Researcher: The target is a polyketide synthase thioesterase domain-containing protein, possibly just one domain of it.

Target sequence: MTDYVLVHGAWGGGWSYDRLAADLRGAGHRVLVAALTGLGTRADELTPAIDLSRHIGDVVEQVEAAGFDRFVLAAHSYGGMVATGVATRLGARIDALVYIDAFLPGDGQSLWDITGDWEHKQYIDGQRDRPGCVAPLPGLERDARLGRHPLLTLLEPVRFTGAEAAVKRRLYVFAESWSPTPFVRFHDMVAADPGWEVHRADAGHDVMADQPAQLLRIMLGAGEPS

Starting minibinder: MKNLEKTLDRIVKVLENGDKSVLEIFIEFIAELFVENKGKLSDEEIEELIRDFLTRALRAIDPDLSDEELEKEVEKYFRFFENKFKKKKK

Predicted structure:
Amino acid sequence: MTDYVLVHGAWGGGWSYDRLAADLRGAGHRVLVAALTGLGTRADELTPAIDLSRHIGDVVEQVEAAGFDRFVLAAHSYGGMVATGVATRLGARIDALVYIDAFLPGDGQSLWDITGDWEHKQYIDGQRDRPGCVAPLPGLERDARLGRHPLLTLLEPVRFTGAEAAVKRRLYVFAESWSPTPFVRFHDMVAADPGWEVHRADAGHDVMADQPAQLLRIMLGAGEPS
Amino acid sequence: MKNLEKTLDRIVKVLENGDKSVLEIFIEFIAELFVENKGKLSDEEIEELIRDFLTRALRAIDPDLSDEELEKEVEKYFRFFENKFKKKKK
Repeated sequence: MTDYVLVHGAWGGGWSYDRLAADLRGAGHRVLVAALTGLGTRADELTPAIDLSRHIGDVVEQVEAAGFDRFVLAAHSYGGMVATGVATRLGARIDALVYIDAFLPGDGQSLWDITGDWEHKQYIDGQRDRPGCVAPLPGLERDARLGRHPLLTLLEPVRFTGAEAAVKRRLYVFAESWSPTPFVRFHDMVAADPGWEVHRADAGHDVMADQPAQLLRIMLGAGEPS
Repeated sequence: MKNLEKTLDRIVKVLENGDKSVLEIFIEFIAELFVENKGKLSDEEIEELIRDFLTRALRAIDPDLSDEELEKEVEKYFRFFENKFKKKKK
């Protein structure tokens, strides 16, 4: 039995993990799908004051409340910022850190620092109707469950503490069937690093929907003793 | 209040490639942030933070402003902030 913690992407919620969570639980594992302040089932809590530190704290608090000791931590898209931040607090407890087509920040980097002019314009324009709360990006699926995303989470950098060095295994799952993708740079960086396990999926950005069987095999493998 | 100062610093950096319409959006956002933190700051501390932010932001948007024009623009946008902040406190 392995404990899994799953962190969803921007504008969305834990429902993006419904199938993966069910499959992992059916294999006899415990799964915590993180609920982030102001997003998904917690959308009613949305305020412009919500920052990346709040979302990192959400995951840490939920891990503690679930009584998880050691766990696999996986994150999709924006969730990579959150999961990297969790690793700066709980790195020694993370048996595998899995980035699923996700942002992979360095020390002192925010999502804003990683993204370019097009994304920046969307973030600015998307908050015109509700300052500090960014509308879903153009080109995202029109899902009634999508909501606004707190701008401060995109501006706050991740700060390394040294604890993240204790993470046992690092995996990157790259979605190769959509373009343009901001994640190719992360794939290329980690593919050159023997300390990373790199997987390529014939998938769009929503790997959980496009390649559920492959992703399940990767996640089960991440939970096995190495 | 180091987190608010750091946030204001980041917004100034964003505005280096922005304009006054973008500044107005961020002033409204900042007003929301200060309402969420109202119990931690005096009115004098809020004024000092906002005036410093506006001085740096307006200089970033238009580096060629004279000191006189900068002072006038800071007062103009400080009053814009005050109107937004006071409405939200109620």

How does the binder sit?

Modeller: Every structure and binding effect here is computed, not measured. In the binder's first helix, Thr7 meets target Leu152, Arg10 meets Leu155 and Pro157, and Val14 meets Trp112. Its second helix runs from target Ile124, beside binder Val22, past Gln127, Arg128, Leu151 and Leu152 to the target loops carrying Pro131 and Pro48.

Researcher: What is your verdict on Phe29Trp/Leu33Val: a help, a hindrance, or neither?

Modeller: A large predicted hindrance. In the second helix, Trp29 reaches target Leu155 but loses Pro131 and Leu151. Val33 only grazes target Pro48, where leucine also met Ala49 and Leu152. The binder shifts, perhaps because one side chain grows while its neighbour shrinks.

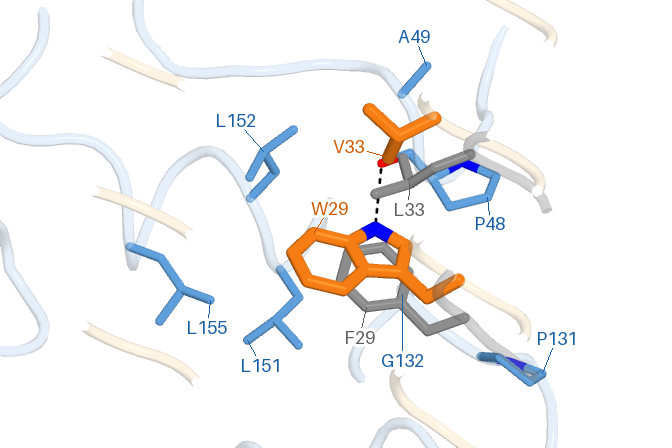
Phe29Trp/Leu33Val near target Pro48, Pro131 and Leu152, with old side chains gray, new ones orange and target residues blue. In every panel, a dashed line is a polar contact in that particular model; the description keeps to bonds found in a majority of the models.

Researcher: Is Glu32Asp expected to enhance or reduce affinity?

Modeller: Expected to do neither. The shorter acid still rests against target Pro48, so the extra length appears unnecessary. We keep the starting design.

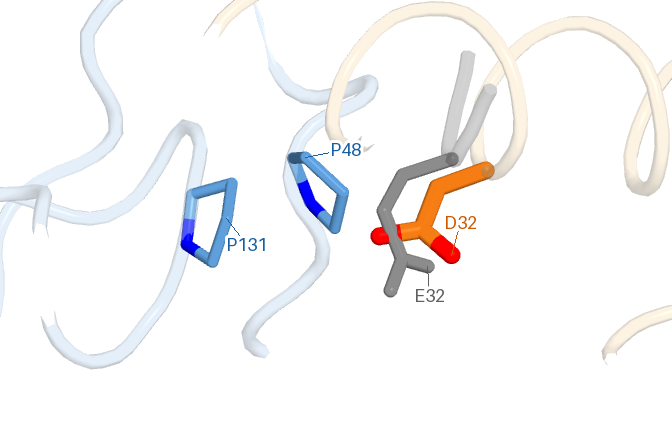
Glu32Asp with target Pro48 and Pro131.

Researcher: Before I order Phe29Trp alone, does it hurt binding?

Modeller: Yes, predicted binding suffers, though less than with Leu33Val included. Tryptophan keeps phenylalanine's partners, adds target Leu155 and hydrogen-bonds to the backbone of target Pro48. Those contacts don't explain the loss; the larger ring may fit awkwardly.

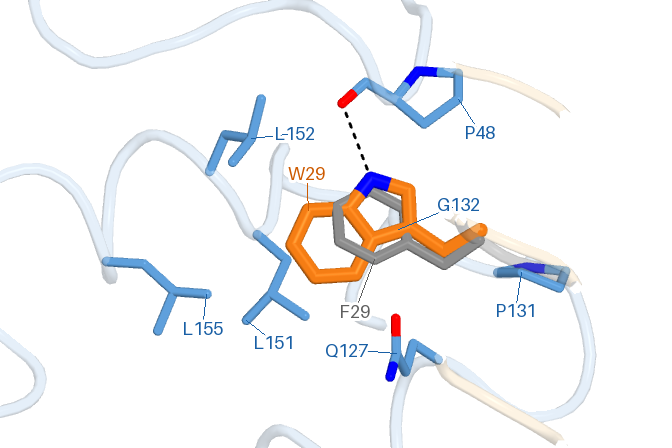
Phe29Trp among target Pro48, Pro131, Leu151, Leu152 and Leu155.

Researcher: Would Gly18Trp likely compromise the binder's hold?

Modeller: Unlikely; the hold is predicted to tighten. Glycine, in the loop between the first two helices, has no lasting contact with the target. Tryptophan lies against target His120, Lys121 and Ile124, plausibly burying nonpolar surface with its broad ring. This becomes the best design so far, and we build on it.

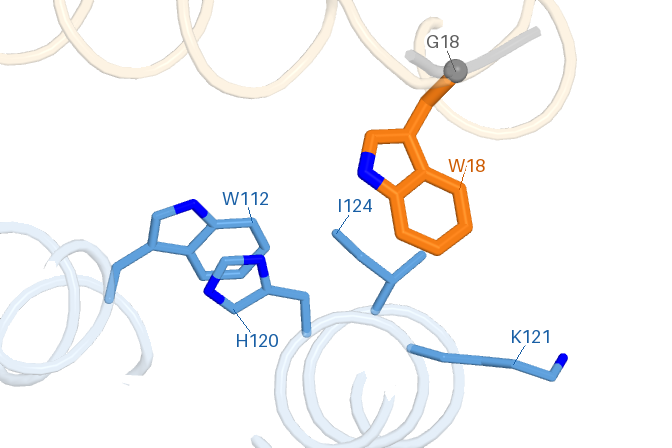
Gly18Trp with target Trp112, His120, Lys121 and Ile124.

Researcher: Is Phe26Thr a help, a hindrance, or neither?

Modeller: A hindrance, in the prediction. This second-helix phenylalanine spans target Ile124 and Leu151, while the small, polar threonine engages neither, probably leaving a hydrophobic gap. Binder Ile25 also loses target Gln127, although binder Glu36 settles against target Ala49.

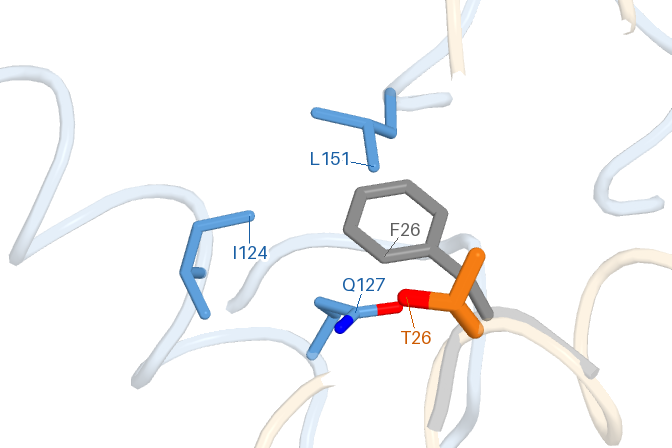
Phe26Thr with target Ile124, Gln127 and Leu151.

Researcher: What should Val22Met/Phe26Tyr do to affinity?

Modeller: It is expected to reduce it greatly. Both original residues touch target Ile124, and with the replacements the binder cannot be placed reliably. A longer chain and an added hydroxyl might crowd that nonpolar patch, but I can't separate their effects.

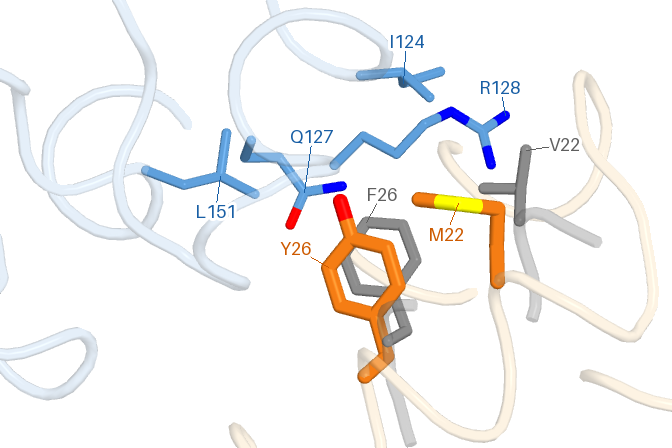
Val22Met/Phe26Tyr near target Ile124, Arg128 and Leu151.

Researcher: Before I order Arg10Pro/Val14Ile/Glu32Asn/Glu36Asp, does it hurt binding?

Modeller: Yes, predicted binding suffers badly. Pro10 removes a positive charge near target Arg159, but loses Pro157 and only skims Leu155. Ile14 adds target Leu155 to Trp112, Asn32 trades target Pro48 for a hydrogen bond to the Pro131 backbone, and position 36 stays marginal. Proline disrupts helices, making it my suspect, though nothing isolates it.

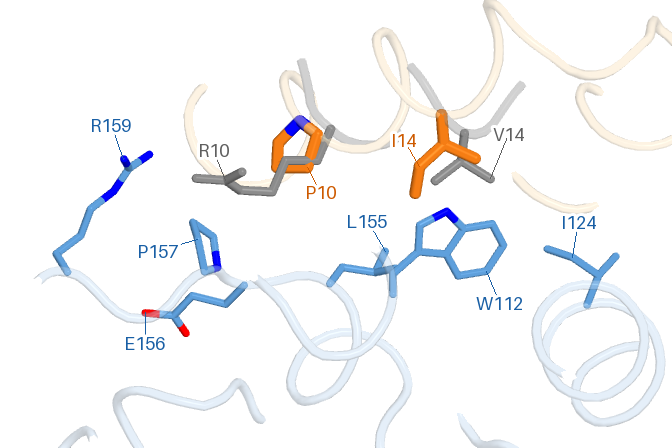
Arg10Pro and Val14Ile near target Trp112, Leu155, Pro157 and Arg159.

Researcher: Would Val22Ile/Ile25Phe/Phe26Gln/Phe29Tyr compromise the hold?

Modeller: Yes, the predicted hold is far weaker, with no trustworthy placement. The original side chains form the second helix's hydrophobic face, covering target Ile124, Gln127, Arg128, Pro131 and Leu151. Adding both bulk and polarity may spoil that fit.

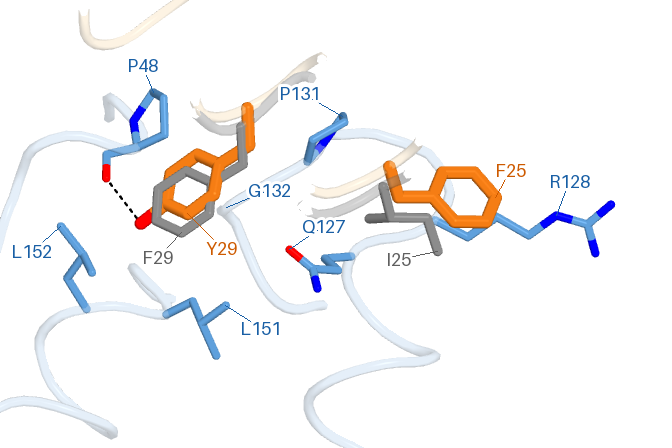
Ile25Phe and Phe29Tyr near target Gln127, Arg128, Pro131 and Leu151.

Researcher: Your verdict on Arg10Tyr/Glu32Leu?

Modeller: Neither help nor hindrance, as modelled. Tyr10 keeps target Leu155 and Pro157, adds Glu156 and removes the like charge near Arg159. Leu32 meets target Pro48 as glutamate did, while binder Phe29 loses target Leu152. Gains and losses may cancel, and we keep neither mutation.

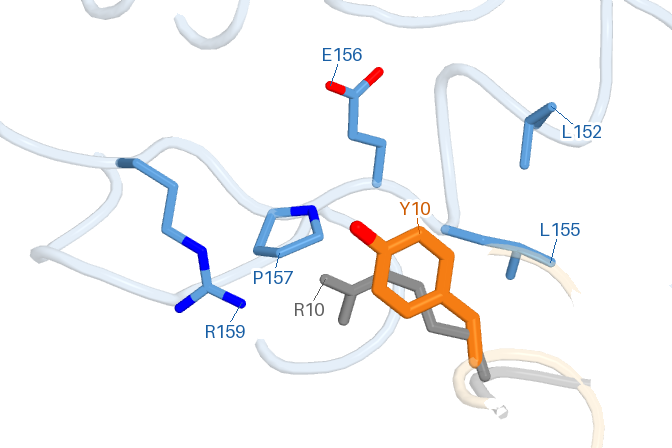
Arg10Tyr with target Leu155, Glu156, Pro157 and Arg159.

Researcher: Is Val22Ala expected to enhance or reduce affinity?

Modeller: Neither, by the prediction. Alanine only brushes target Ile124, which valine sits firmly against. That contact seems dispensable, perhaps because binder Trp18 and Phe26 also cover Ile124. Valine stays.

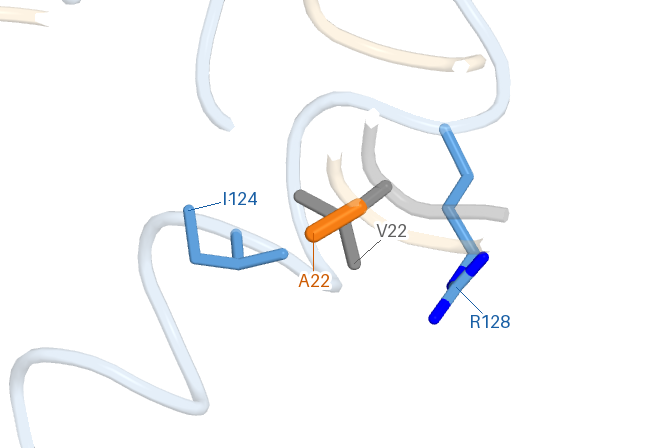
Val22Ala with target Ile124 and Arg128.

Researcher: Before I order Arg10Gln/Ser21Ala/Phe29Glu/Leu33Phe, does it hurt binding?

Modeller: Yes, severely in the prediction, and no dependable bound arrangement emerges. Glu29 would put a charge where phenylalanine meets target Pro48, Pro131, Leu151 and Leu152. Burying a charge is costly, so that is a plausible cause, but the bulkier Phe33 or the other mutations could contribute.

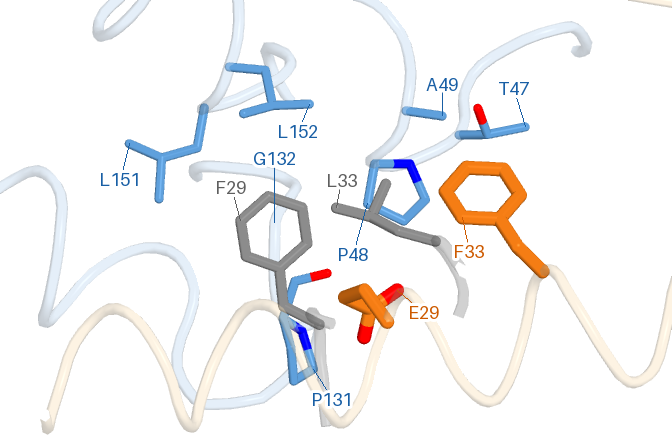
Phe29Glu and Leu33Phe near target Pro48, Ala49, Pro131 and Leu152.

Researcher: Would Val22Ala/Phe29Val/Glu32Lys/Glu36Gln compromise the hold?

Modeller: Unlikely; the predicted hold stays about the same. Val29 retains only target Pro131, and the other replacements make glancing contacts. Meanwhile binder Val14 gains target Leu155 and binder Ser21 hydrogen-bonds to target Arg128, which may compensate. Position 29 apparently can do without an aromatic ring. The Gly18Trp design remains our base.

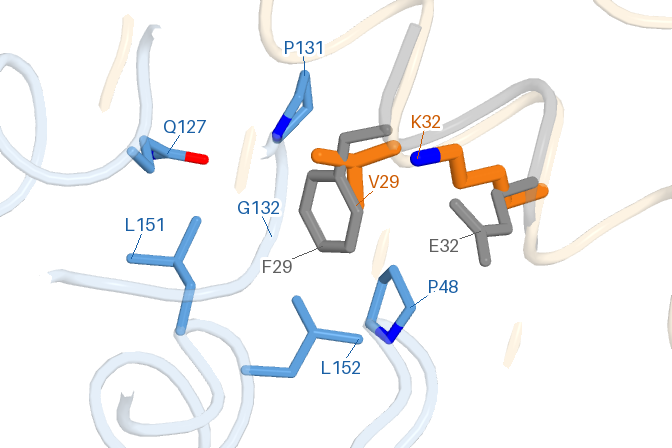
Phe29Val and Glu32Lys near target Pro48, Pro131, Leu151 and Leu152.

Researcher: Ser21Asp/Glu36Ile: a help, a hindrance, or neither?

Modeller: A predicted help. Late in the second helix, glutamate only skims target Thr47 and Ala49, whereas Ile36 nestles against Ala49, a suitable nonpolar partner. Position 21 makes no consistent target contact either way, though aspartate can stabilize the start of a helix. Either could contribute, and both enter the best design so far.

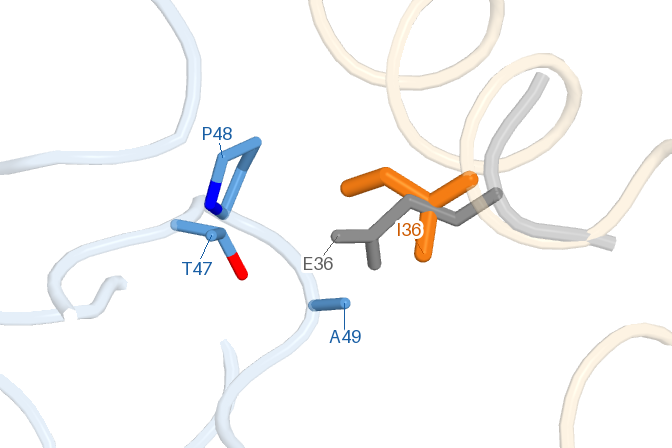
Glu36Ile with target Thr47, Pro48 and Ala49.

Researcher: Is Val14Ile expected to enhance or reduce affinity?

Modeller: Expected to do neither. Isoleucine keeps target Trp112 and reaches Leu155, and binder Ile36 gains target Pro48. However, binder Arg10, Ile25 and Phe26 lose target Glu156, Pro131 and Leu151 respectively. The extra carbon seems just to redistribute contacts, so valine stays.

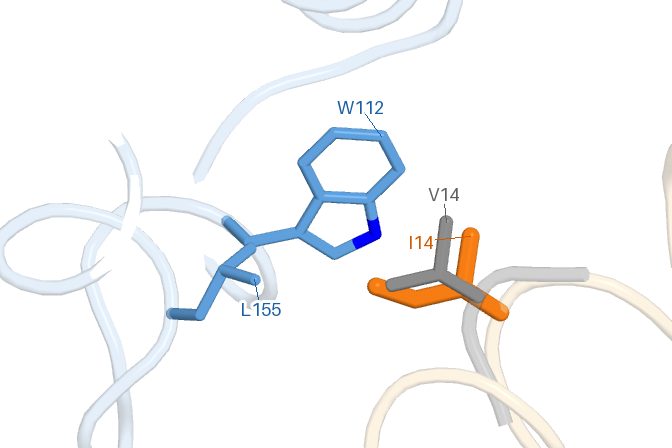
Val14Ile with target Trp112 and Leu155.

Researcher: Before I order Arg10Tyr/Val22Leu, does it hurt binding?

Modeller: Yes, modelled binding weakens. Tyr10 keeps target Glu156 and Pro157, and Leu22 keeps target Ile124. But binder Trp18 leaves target Lys121 and Ile124 for Trp112, while binder Ile25 swaps target Gln127 for Ile124. Since Tyr10 appeared in a neutral design earlier, I suspect the larger leucine displaces Trp18, though that is unproven.

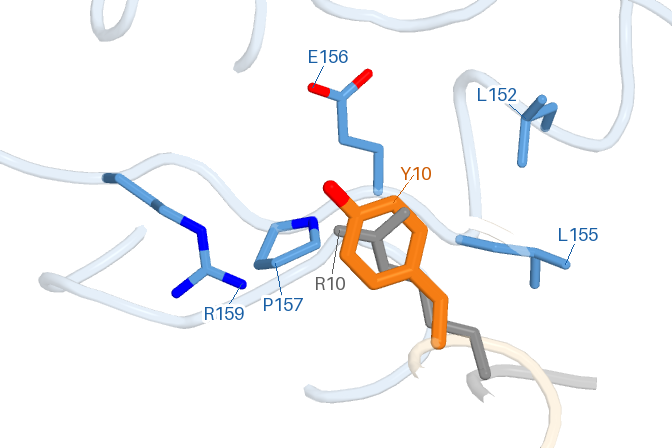
Arg10Tyr near target Leu155, Glu156 and Pro157.

Researcher: Would Asn3Asp/Arg10Gln/Glu32Arg/Ile36Asp compromise the hold?

Modeller: Yes, the prediction is a looser hold. Gln10 only grazes target Glu156 and Pro157, and Asp36 gives up isoleucine's close fit with target Ala49. Arg32 still meets target Pro48, and position 3 stays off the interface. Binder Lys13 gains a salt bridge to target Asp113, but the lost packing probably outweighs it.

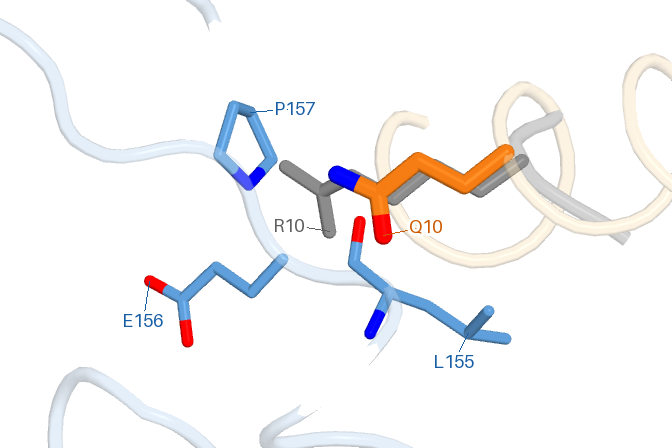
Arg10Gln with target Leu155, Glu156 and Pro157.

Researcher: And your verdict on Ile25Val/Phe29Leu/Lys40Ser/Lys88Phe?

Modeller: A help, as computed. Val25 keeps target Gln127, Arg128 and Pro131. Leu29 keeps target Pro131 and Gly132 but gives up Pro48, Leu151 and Leu152, and binder Leu33 also loses Pro48. Binder Val14 gains target Leu155, and binder Ile36 gains target Thr47. Smaller side chains may let the helices settle better, but loop position 40 and fourth-helix position 88, both off the interface, could matter too. We keep the whole set.

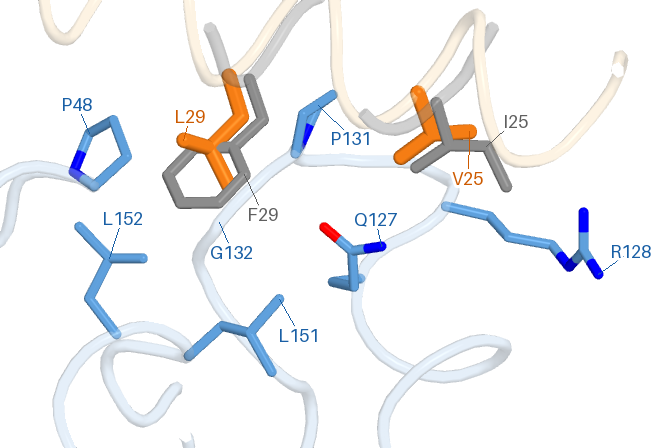
Ile25Val and Phe29Leu near target Gln127, Arg128, Pro131 and Gly132.

Researcher: Which design is best overall?

Modeller: That one, carrying Gly18Trp/Ser21Asp/Ile25Val/Phe29Leu/Glu36Ile/Lys40Ser/Lys88Phe. It is predicted to bind far better than the start, with a confidently modelled interface.

Final sequence: MKNLEKTLDRIVKVLENWDKDVLEVFIELIAELFVINKGSLSDEEIEELIRDFLTRALRAIDPDLSDEELEKEVEKYFRFFENKFKKFKK

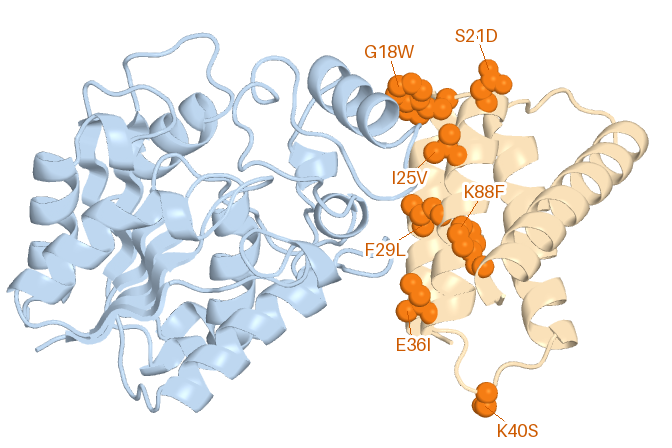
The final complex, with the target pale blue, the binder pale orange and side chains that differ from the start as orange spheres.

Researcher: So what does this target want from a binder?

Modeller: The predictions favor a largely hydrophobic face of well-fitted side chains. The clearest gain is tryptophan at binder position 18, against target His120, Lys121 and Ile124. They also favor keeping Phe26 over target Ile124 and Leu151, and Leu33 over target Ala49 and Leu152. With less certainty, since they arrive alongside other mutations, they favor Val25 and Leu29 around target Pro131, and Ile36 by target Thr47 and Ala49.

In the first helix, Thr7 and Arg10 cover target Leu152, Glu156 and Pro157, and either valine or isoleucine at 14 suits target Trp112. Binder position 22 accepts valine or alanine, and 32 tolerates varied chemistry.

The predictions argue against tryptophan at 29 and threonine at 26. Judging only from combined mutations, they also discourage proline at 10, extra bulk at 22, polar groups at 26 or 29, and aspartate at 36. Added contacts alone are a poor guide to predicted binding here.